The target is the bacterial mRNA interferase toxin YafQ: MLALVWSRRFKKDYARCLSQGKDMRTLDTLLSLLMNAKPLPPQYTDHPLKGEWAHYRDAHIEFDWILIYRIDRESKSLLLAALGSHSEIL

The starting binder is a nanobody of 112 residues: EVQLVESGGGLVQAGGSLRLSCVASGITSRFSFAAWYRQPPGNERDWVATILDDLTYYADSVKGRFTVSRDNAKNTLYLQMNSLEPEDTATYYCWDYVRGIWGQGTLVTVSS

Folding the sequences together gives this model.
């Protein structure tokens, strides 16, 4: 099971998503799957990123609401890098 | 293996108070990032409150009535529920962001 690491940016993004009325249950469902190393269902459209986000992945929680994350196999951690819409992050 | 155990639920009359506890068993851990959810009968699980380090956040429906807190020396997360209403009737779950696990739930029934 992966240890969850919250970046400073992710904490800010999380608070912003709460103020926007996002359904936090759907985020927590995705985090549970990732931390337990379970396969993500196809609706998350989980895929790797490139460029400045190289080594990170993008998973869609719902419509234009995405989680940017990275798994570090050596430290067995799940780094939460950003949360929000594509325009807010990318 | 770490398990989360909620307690403190029960039957209470409208206007009453309850304090829920969530204890991580199996090993000592800290509740740095955690949340409370509730599932009303026949409905989906709804977010109630989140604690992130020193910051707390609440759903509009419970703001001013519920307070989330923790005691990391006791490895315990709390939810103080005041001015309870029948609409607060639900099974309450704790969620630990650090471990990625749910508790088993504790039932709160608020009668009028």
């Amino acid at each position: 099971m992966l240890a969850l690491v919250w970046s400073r940016r992710f904490k800010k993004d999380y608070a912003r998503c709460l103020s926007q009325g996002k359904d936090m249950r759907t985020l927590d469902t995705l985090l549970s799957l990732l931390m337990n190393a379970k396969p993500l269902p196809p609706q998350y459209t989980d895929h790797p990123l490139k460029g400045e986000w190289a080594h990170y992945r993008d998973a869609h929680i719902e419509f234009d609401w995405i989680l940017i994350y990275r798994i570090d196999r050596e430290s067995k951690s799940l780094l939460l890098a950003a949360l929000g819409s594509h325009s807010e992050i990318l | 293996e770490v398990q989360l155990v909620e307690s403190g639920g029960g039957l209470v009359q409208a206007g009453g108070s309850l304090r829920l506890s969530c204890v991580a068993s199996g090993i000592t851990s800290r509740f740095s990032f955690a949340a409370w959810y509730r599932q009303p009968p026949g409905n989906e699980r709804d977010w109630v409150a989140t604690i992130l380090d020193d910051l707390t956040y609440y759903a509009d429906s419970v703001k001013g009535r519920f307070t989330v807190s923790r005691d990391n020396a006791k490895n315990t997360l709390y939810l103080q529920m005041n001015s309870l209403e029948p609409e607060d009737t639900a099974t309450y779950y704790c969620w630990d962001y650090v471990r990625g696990i749910w508790g088993q739930g504790t039932l709160v029934t608020v009668s009028s």

The site on YafQ is mostly helical, with Leu4 and Trp6 supplied by a strand. Target Trp6, Phe10 and Tyr14 offer aromatic surfaces beside the positive charge of Lys11, while another helical stretch presents Arg25, Asp28, Leu31 and Met35. The nanobody meets this surface with its three CDR loops and part of its framework. Residues are numbered sequentially along each chain, not by an antibody scheme.

Every structure and binding outcome described here comes from computation rather than measurement. Each candidate is made from the best design so far, initially the starting binder, and compared with it.

The first candidate combines L52F in CDR2 with G100R in CDR3. Binder Leu52 rests against target Trp6 and Tyr14, while Gly100 only grazes target Ser32, Met35 and Asn36. If both swaps are applied, predicted binding goes down. The model cannot place this binder with confidence, so there are no contacts to explain the loss or assign it to either swap. The starting design stays.

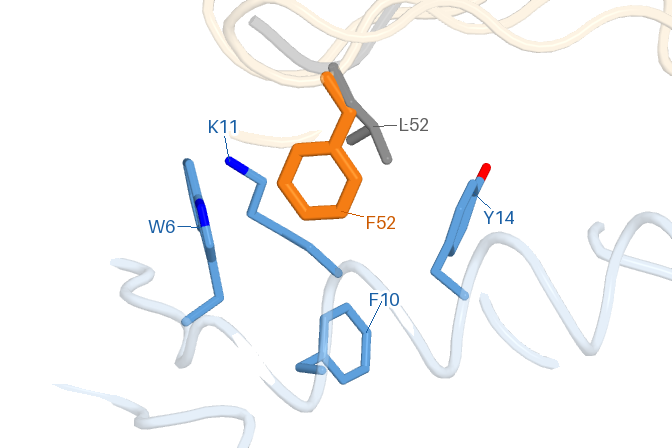
The L52F swap beside target Trp6, Phe10, Lys11 and Tyr14, with the old side chain in gray, the new one in orange and target residues in blue. The close-ups each come from a single predicted structure, whose polar contacts are dashed; the discussion ignores those that don't recur across predictions.

The swap D53F replaces a CDR2 aspartate that forms a salt bridge with target Lys11. Against the best design so far, the prediction is far weaker binding. Again no reliable arrangement of the complex emerges. A phenyl ring cannot pair with lysine's charge, so losing the salt bridge is a plausible cause.

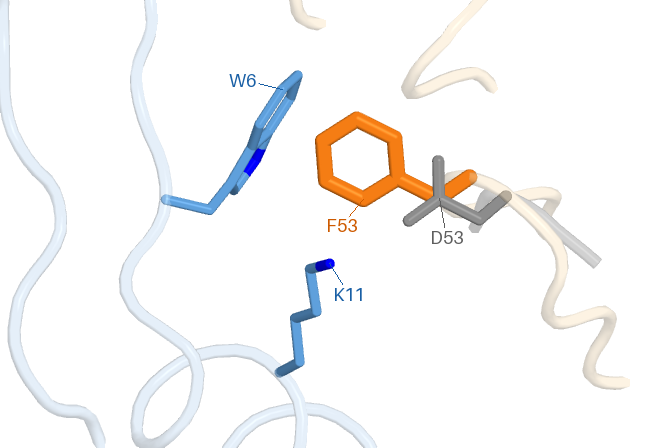
The D53F swap with target Trp6 and Lys11.

The next candidate pairs L52F with L55D, both in CDR2. Leu52 lies against target Trp6 and Tyr14, and Leu55 has no lasting contact with YafQ. The variant's predicted affinity increases, and both swaps are carried forward. Phe52 keeps the leucine's partners and also reaches target Phe10 and Lys11, while Asp55 forms a salt bridge with that lysine. Fuller aromatic packing and added charge pairing may both contribute. Since Phe52 is acceptable here, suspicion for the first candidate's loss shifts toward Arg100.

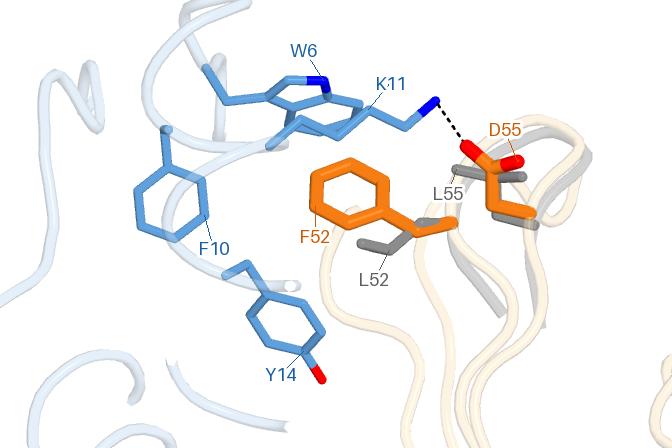
The L52F and L55D swaps with target Trp6, Phe10, Lys11 and Tyr14.

In CDR3, V98T alters a valine that leans on target Trp6. This variant is predicted to engage the target more strongly than the best design so far, and the swap is kept. Thr98 touches the same tryptophan, so the contacts do not explain the gain. Threonine has valine's branched shape with a hydroxyl in place of a methyl, which might suit a position partly exposed to water.

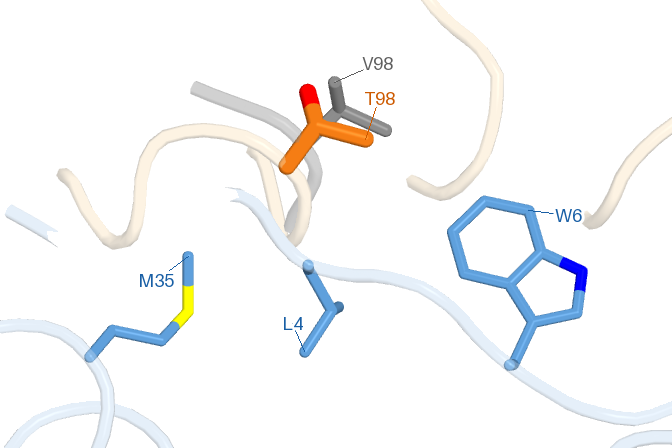
The V98T swap with target Leu4, Trp6 and Met35.

Next door, Y97I replaces a tyrosine that hydrogen-bonds to target Tyr14 and Asp28 and lies against Asp28 and Leu31. In the model, the swap seems to hurt binding greatly, and it is dropped. Ile97 makes only glancing contacts. Farther away, binder Tyr37 loses its hydrogen bond to the backbone of target Met24, and binder Glu44 its packing against target Arg25. Isoleucine probably lacks both the reach and the hydroxyl that this position uses.

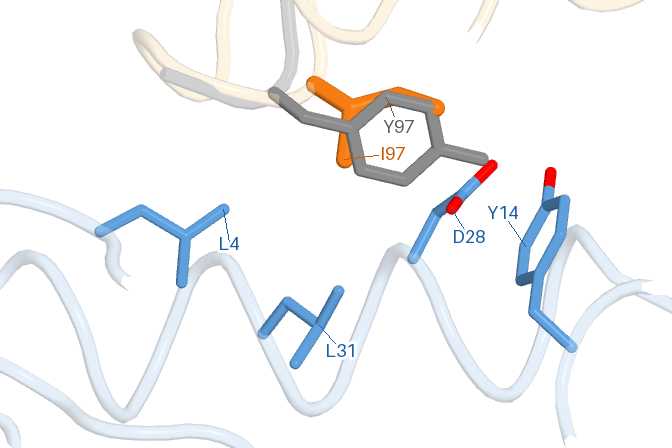
The Y97I swap with target Leu4, Tyr14, Asp28 and Leu31.

G100A adds a methyl group to the CDR3 glycine that skims target Ser32, Met35 and Asn36. If this swap is made, computed binding goes up, and Ala100 joins the design. The alanine settles against target Met35, and binder Tyr97 gains packing against target Tyr14, although binder Tyr37 gives up its bond to the target's Met24 backbone. The methyl probably supplies a small nonpolar partner for methionine, and it may also steady the loop, since alanine is less flexible than glycine.

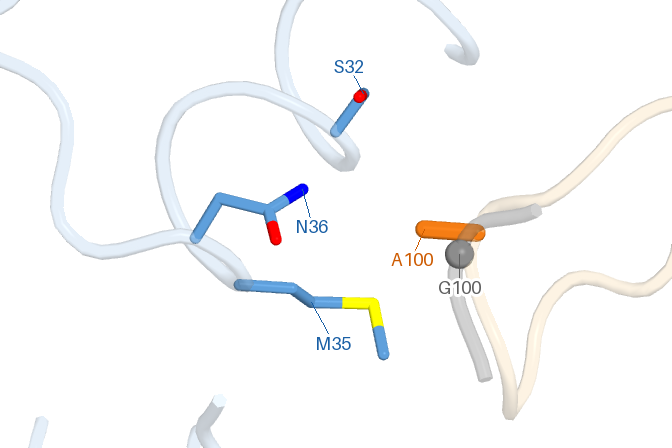
The G100A swap with target Ser32, Met35 and Asn36.

Two CDR3 swaps come together in W95R and R99M. Trp95 lies against target Asp28, and Arg99 merely brushes target Met1 and Met35. Compared with the best design so far, modelled binding is weaker, and neither swap is kept. Arg95 makes a salt bridge with target Asp28 and a hydrogen bond to target Ser32, while Met99 stays peripheral. Binder Tyr97, however, loses its hydrogen bond and packing with target Tyr14. The new polar contacts may not repay that loss and the cost of shedding water, though the effects of the two swaps cannot be separated.

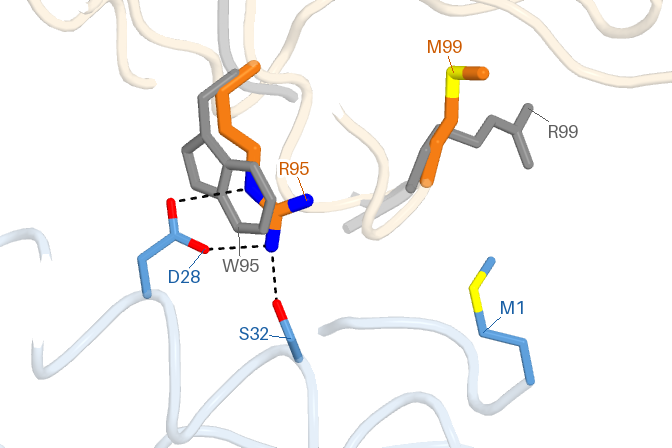
The W95R and R99M swaps with target Met1, Asp28 and Ser32.

In CDR1, F33Y adds a hydroxyl to a ring that now sits among target Trp6, Phe10 and Tyr14. The variant's predicted affinity falls sharply, so Phe33 stays. Tyr33 touches target Leu4 instead of the aromatic group. Binder Phe52 also loses target Phe10 and Lys11, and binder Thr50 no longer presses on target Tyr14. The likely reason is that the hydroxyl fits poorly in this nonpolar space, displacing the ring and disturbing its neighbours.

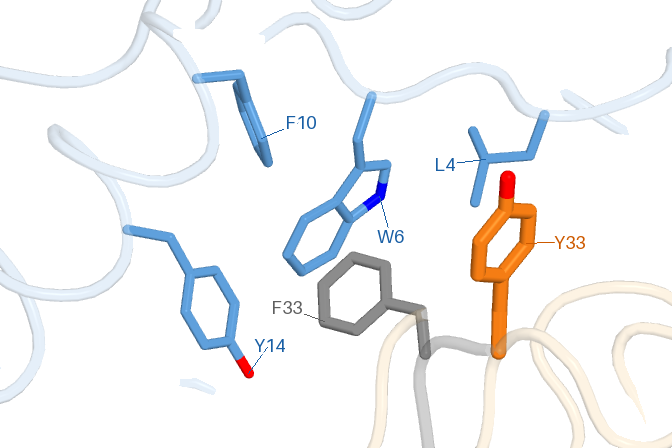
The F33Y swap with target Leu4, Trp6, Phe10 and Tyr14.

D53L puts a nonpolar side chain in place of the aspartate paired with target Lys11. The variant is expected to engage YafQ less strongly than the best design so far, and it is set aside. Leu53 lies against target Trp6 and Lys11 but cannot form the salt bridge. Together with D53F, this suggests that charge is worth more here than added hydrophobic contact.

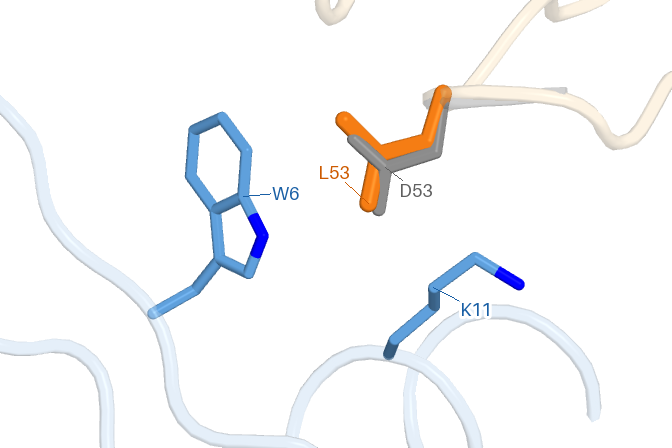
The D53L swap with target Trp6 and Lys11.

Another candidate joins S32I in CDR1 to A100T in CDR3. The binder's Ser32 touches target Trp6, and Ala100 touches target Met35. The pair seems not to matter for predicted binding, and the design is left as it is. Ile32 still meets Trp6, while Thr100 keeps Met35, reaches the target's Ser32 and hydrogen-bonds to target Asn36. Binder Thr98 loses its contact with Trp6, so gains and losses may cancel.

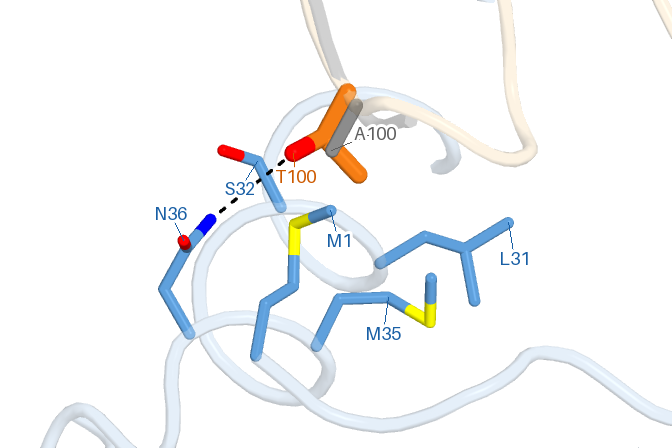
The A100T swap with target Leu31, Ser32, Met35 and Asn36.

F52L and R99K restore the original CDR2 leucine and exchange one positive CDR3 residue for another. Phe52 contacts target Trp6, Phe10, Lys11 and Tyr14, whereas Arg99 scarcely reaches target Met1 and Met35. If both swaps are applied, predicted binding drops steeply, and both are discarded. Leu52 retains only Trp6 and Tyr14, and binder Phe33 shifts from target Phe10 and Tyr14 toward Lys11. Lys99 is as marginal as the arginine. The contacts point to the missing ring at position 52, which may help seat Phe33, but that swap is not tested alone.

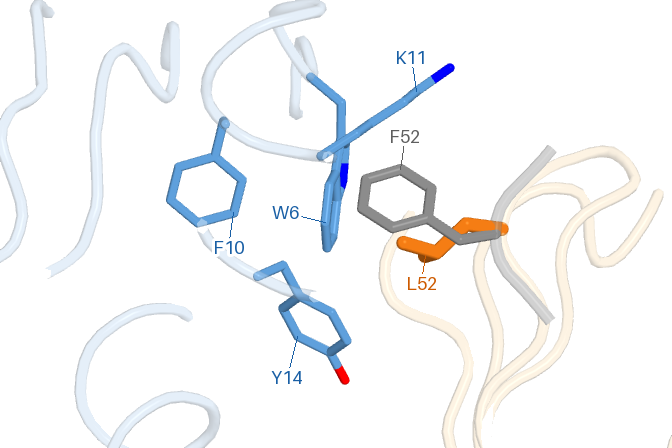
The F52L swap with target Trp6, Phe10, Lys11 and Tyr14.

Y97W enlarges the CDR3 aromatic residue that hydrogen-bonds to target Tyr14 and Asp28 and nestles against both of them and Leu31. Relative to the best design so far, computed binding is far weaker, so the tyrosine remains. Trp97 still touches Asp28 and Leu31 but makes neither hydrogen bond, and binder Trp95 loses contact with target Asp28. Aromatic bulk apparently cannot substitute for a well-placed hydroxyl.

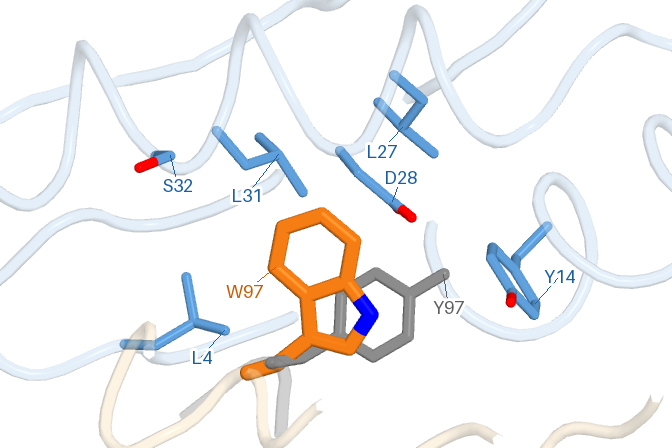
The Y97W swap with target Tyr14, Leu27, Asp28 and Leu31.

F33L puts a branched aliphatic side chain where the CDR1 ring meets target Trp6, Phe10 and Tyr14. The variant's modelled affinity decreases greatly, and the swap is rejected. Leu33 reaches only Trp6. Hydrophobicity alone seems insufficient, perhaps because a flat phenyl ring fits among the target's rings in a way that leucine cannot.

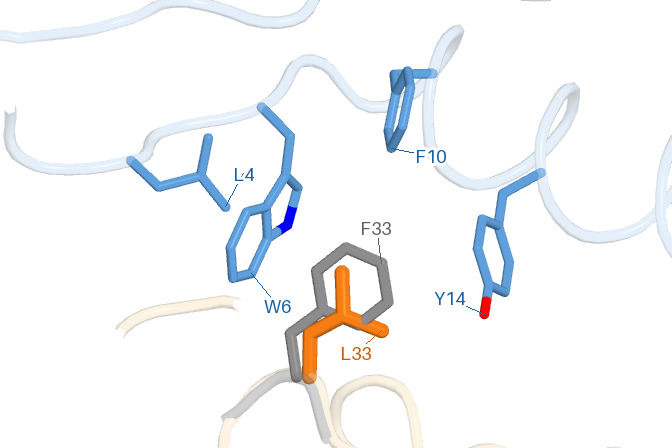
The F33L swap with target Leu4, Trp6, Phe10 and Tyr14.

D55Q substitutes a neutral amide for the CDR2 aspartate that lies along target Lys11 and pairs with its charge. This variant is predicted to hold the target less strongly than the best design so far, and Asp55 is retained. Gln55 finds no stable partner on YafQ, although binder Asp53 gains some packing against the lysine. This single swap supports the idea that the negative charge at position 55 contributes in its own right.

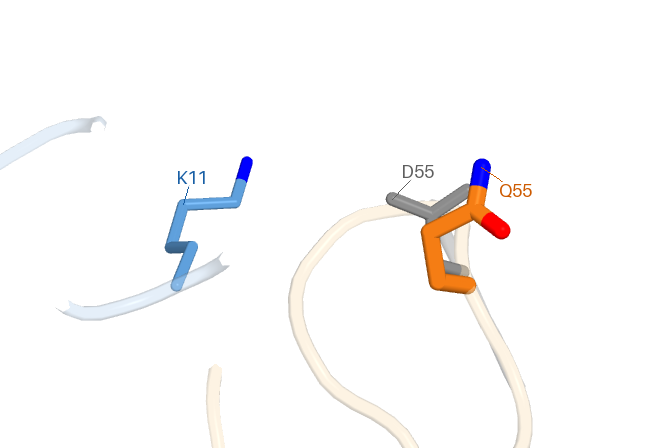
The D55Q swap with target Lys11.

F33G removes the side chain that contacts target Trp6, Phe10 and Tyr14. The swap seems to hurt predicted binding and is not adopted. Gly33 makes no persistent contact, and binder Tyr97 loses its hold on target Tyr14. Meanwhile binder Tyr37 and Trp47 gain contacts with target Met24, and binder Tyr57 with Tyr14. The penalty is smaller than with tyrosine or leucine, so lost bulk cannot be the whole explanation. The interface may adjust to a gap more easily than to an ill-fitting side chain.

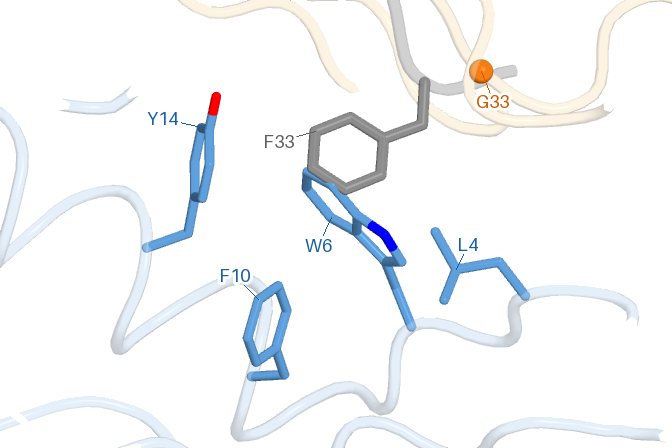
The F33G swap with target Leu4, Trp6, Phe10 and Tyr14.

W95Y places a smaller aromatic residue where the CDR3 tryptophan rests on target Asp28. If it is applied, binding is expected to go down, so Trp95 stays. Tyr95 keeps the Asp28 contact, but binder Tyr97 loses its packing against target Tyr14. The same loss accompanies Arg95, suggesting that the tryptophan helps to position Tyr97.

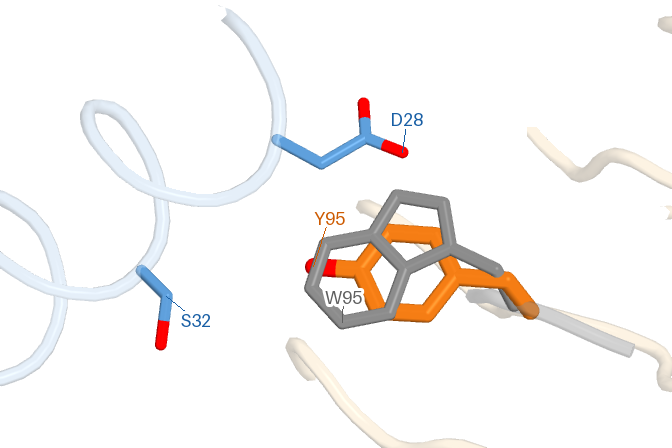
The W95Y swap with target Asp28 and Ser32.

Y97V puts a short, branched residue in place of the tyrosine that bonds to target Tyr14 and Asp28 and touches Leu31. Against the best design so far, the prediction is far weaker binding. Val97 only grazes target Leu4, Asp28, Leu31 and Met35, and binder Phe33 loses contact with target Phe10. Valine, isoleucine and tryptophan all forfeit the tyrosine's hydrogen bonds, a likely common cause of their large losses.

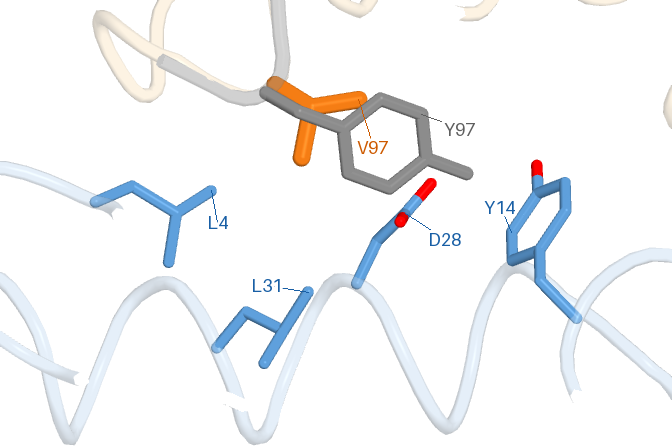
The Y97V swap with target Leu4, Tyr14, Asp28 and Leu31.

The best design overall carries L52F, L55D, V98T and G100A. It is predicted to bind far better than the starting nanobody, and its interface is modelled with confidence.

Its sequence is: EVQLVESGGGLVQAGGSLRLSCVASGITSRFSFAAWYRQPPGNERDWVATIFDDDTYYADSVKGRFTVSRDNAKNTLYLQMNSLEPEDTATYYCWDYTRAIWGQGTLVTVSS

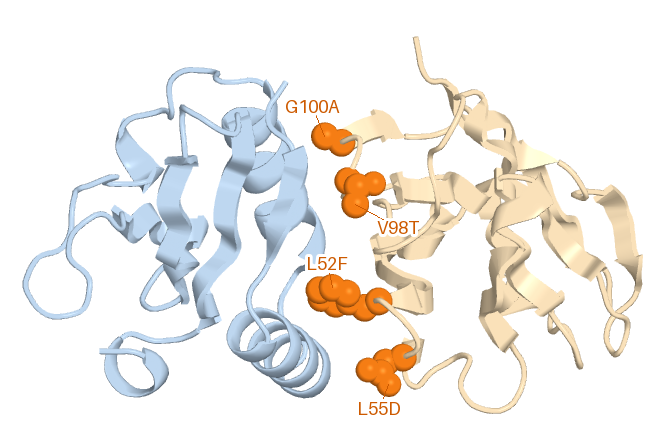
The whole final complex, with the target in pale blue, the binder in pale orange and the side chains that differ from the start as orange spheres.

Against this face of YafQ, the predictions favor closely fitted aromatic residues with acidic partners for the nearby lysine. Phenylalanines at binder positions 33 and 52 cover target Trp6, Phe10 and Tyr14, with the more direct evidence at 33. Tyrosine at 97 links target Tyr14 to Asp28, apparently supported by tryptophan at 95. Aspartates at 53 and 55 pair with target Lys11. Threonine is preferred to valine at 98, beside target Trp6, and alanine to glycine at 100, beside target Met35. The model also places binder Tyr37, Glu44 and Arg45 at target Arg25, binder Trp47 and Tyr57 at target Leu18, and binder Thr50 at target Tyr14, though no swap tests their importance.

The predictions disfavor removing either negative charge near Lys11, replacing Trp95, and above all altering Phe33 or Tyr97, where even another aromatic residue is costly. They also suggest that a new contact is worth little if making it disturbs the aromatic packing already in place.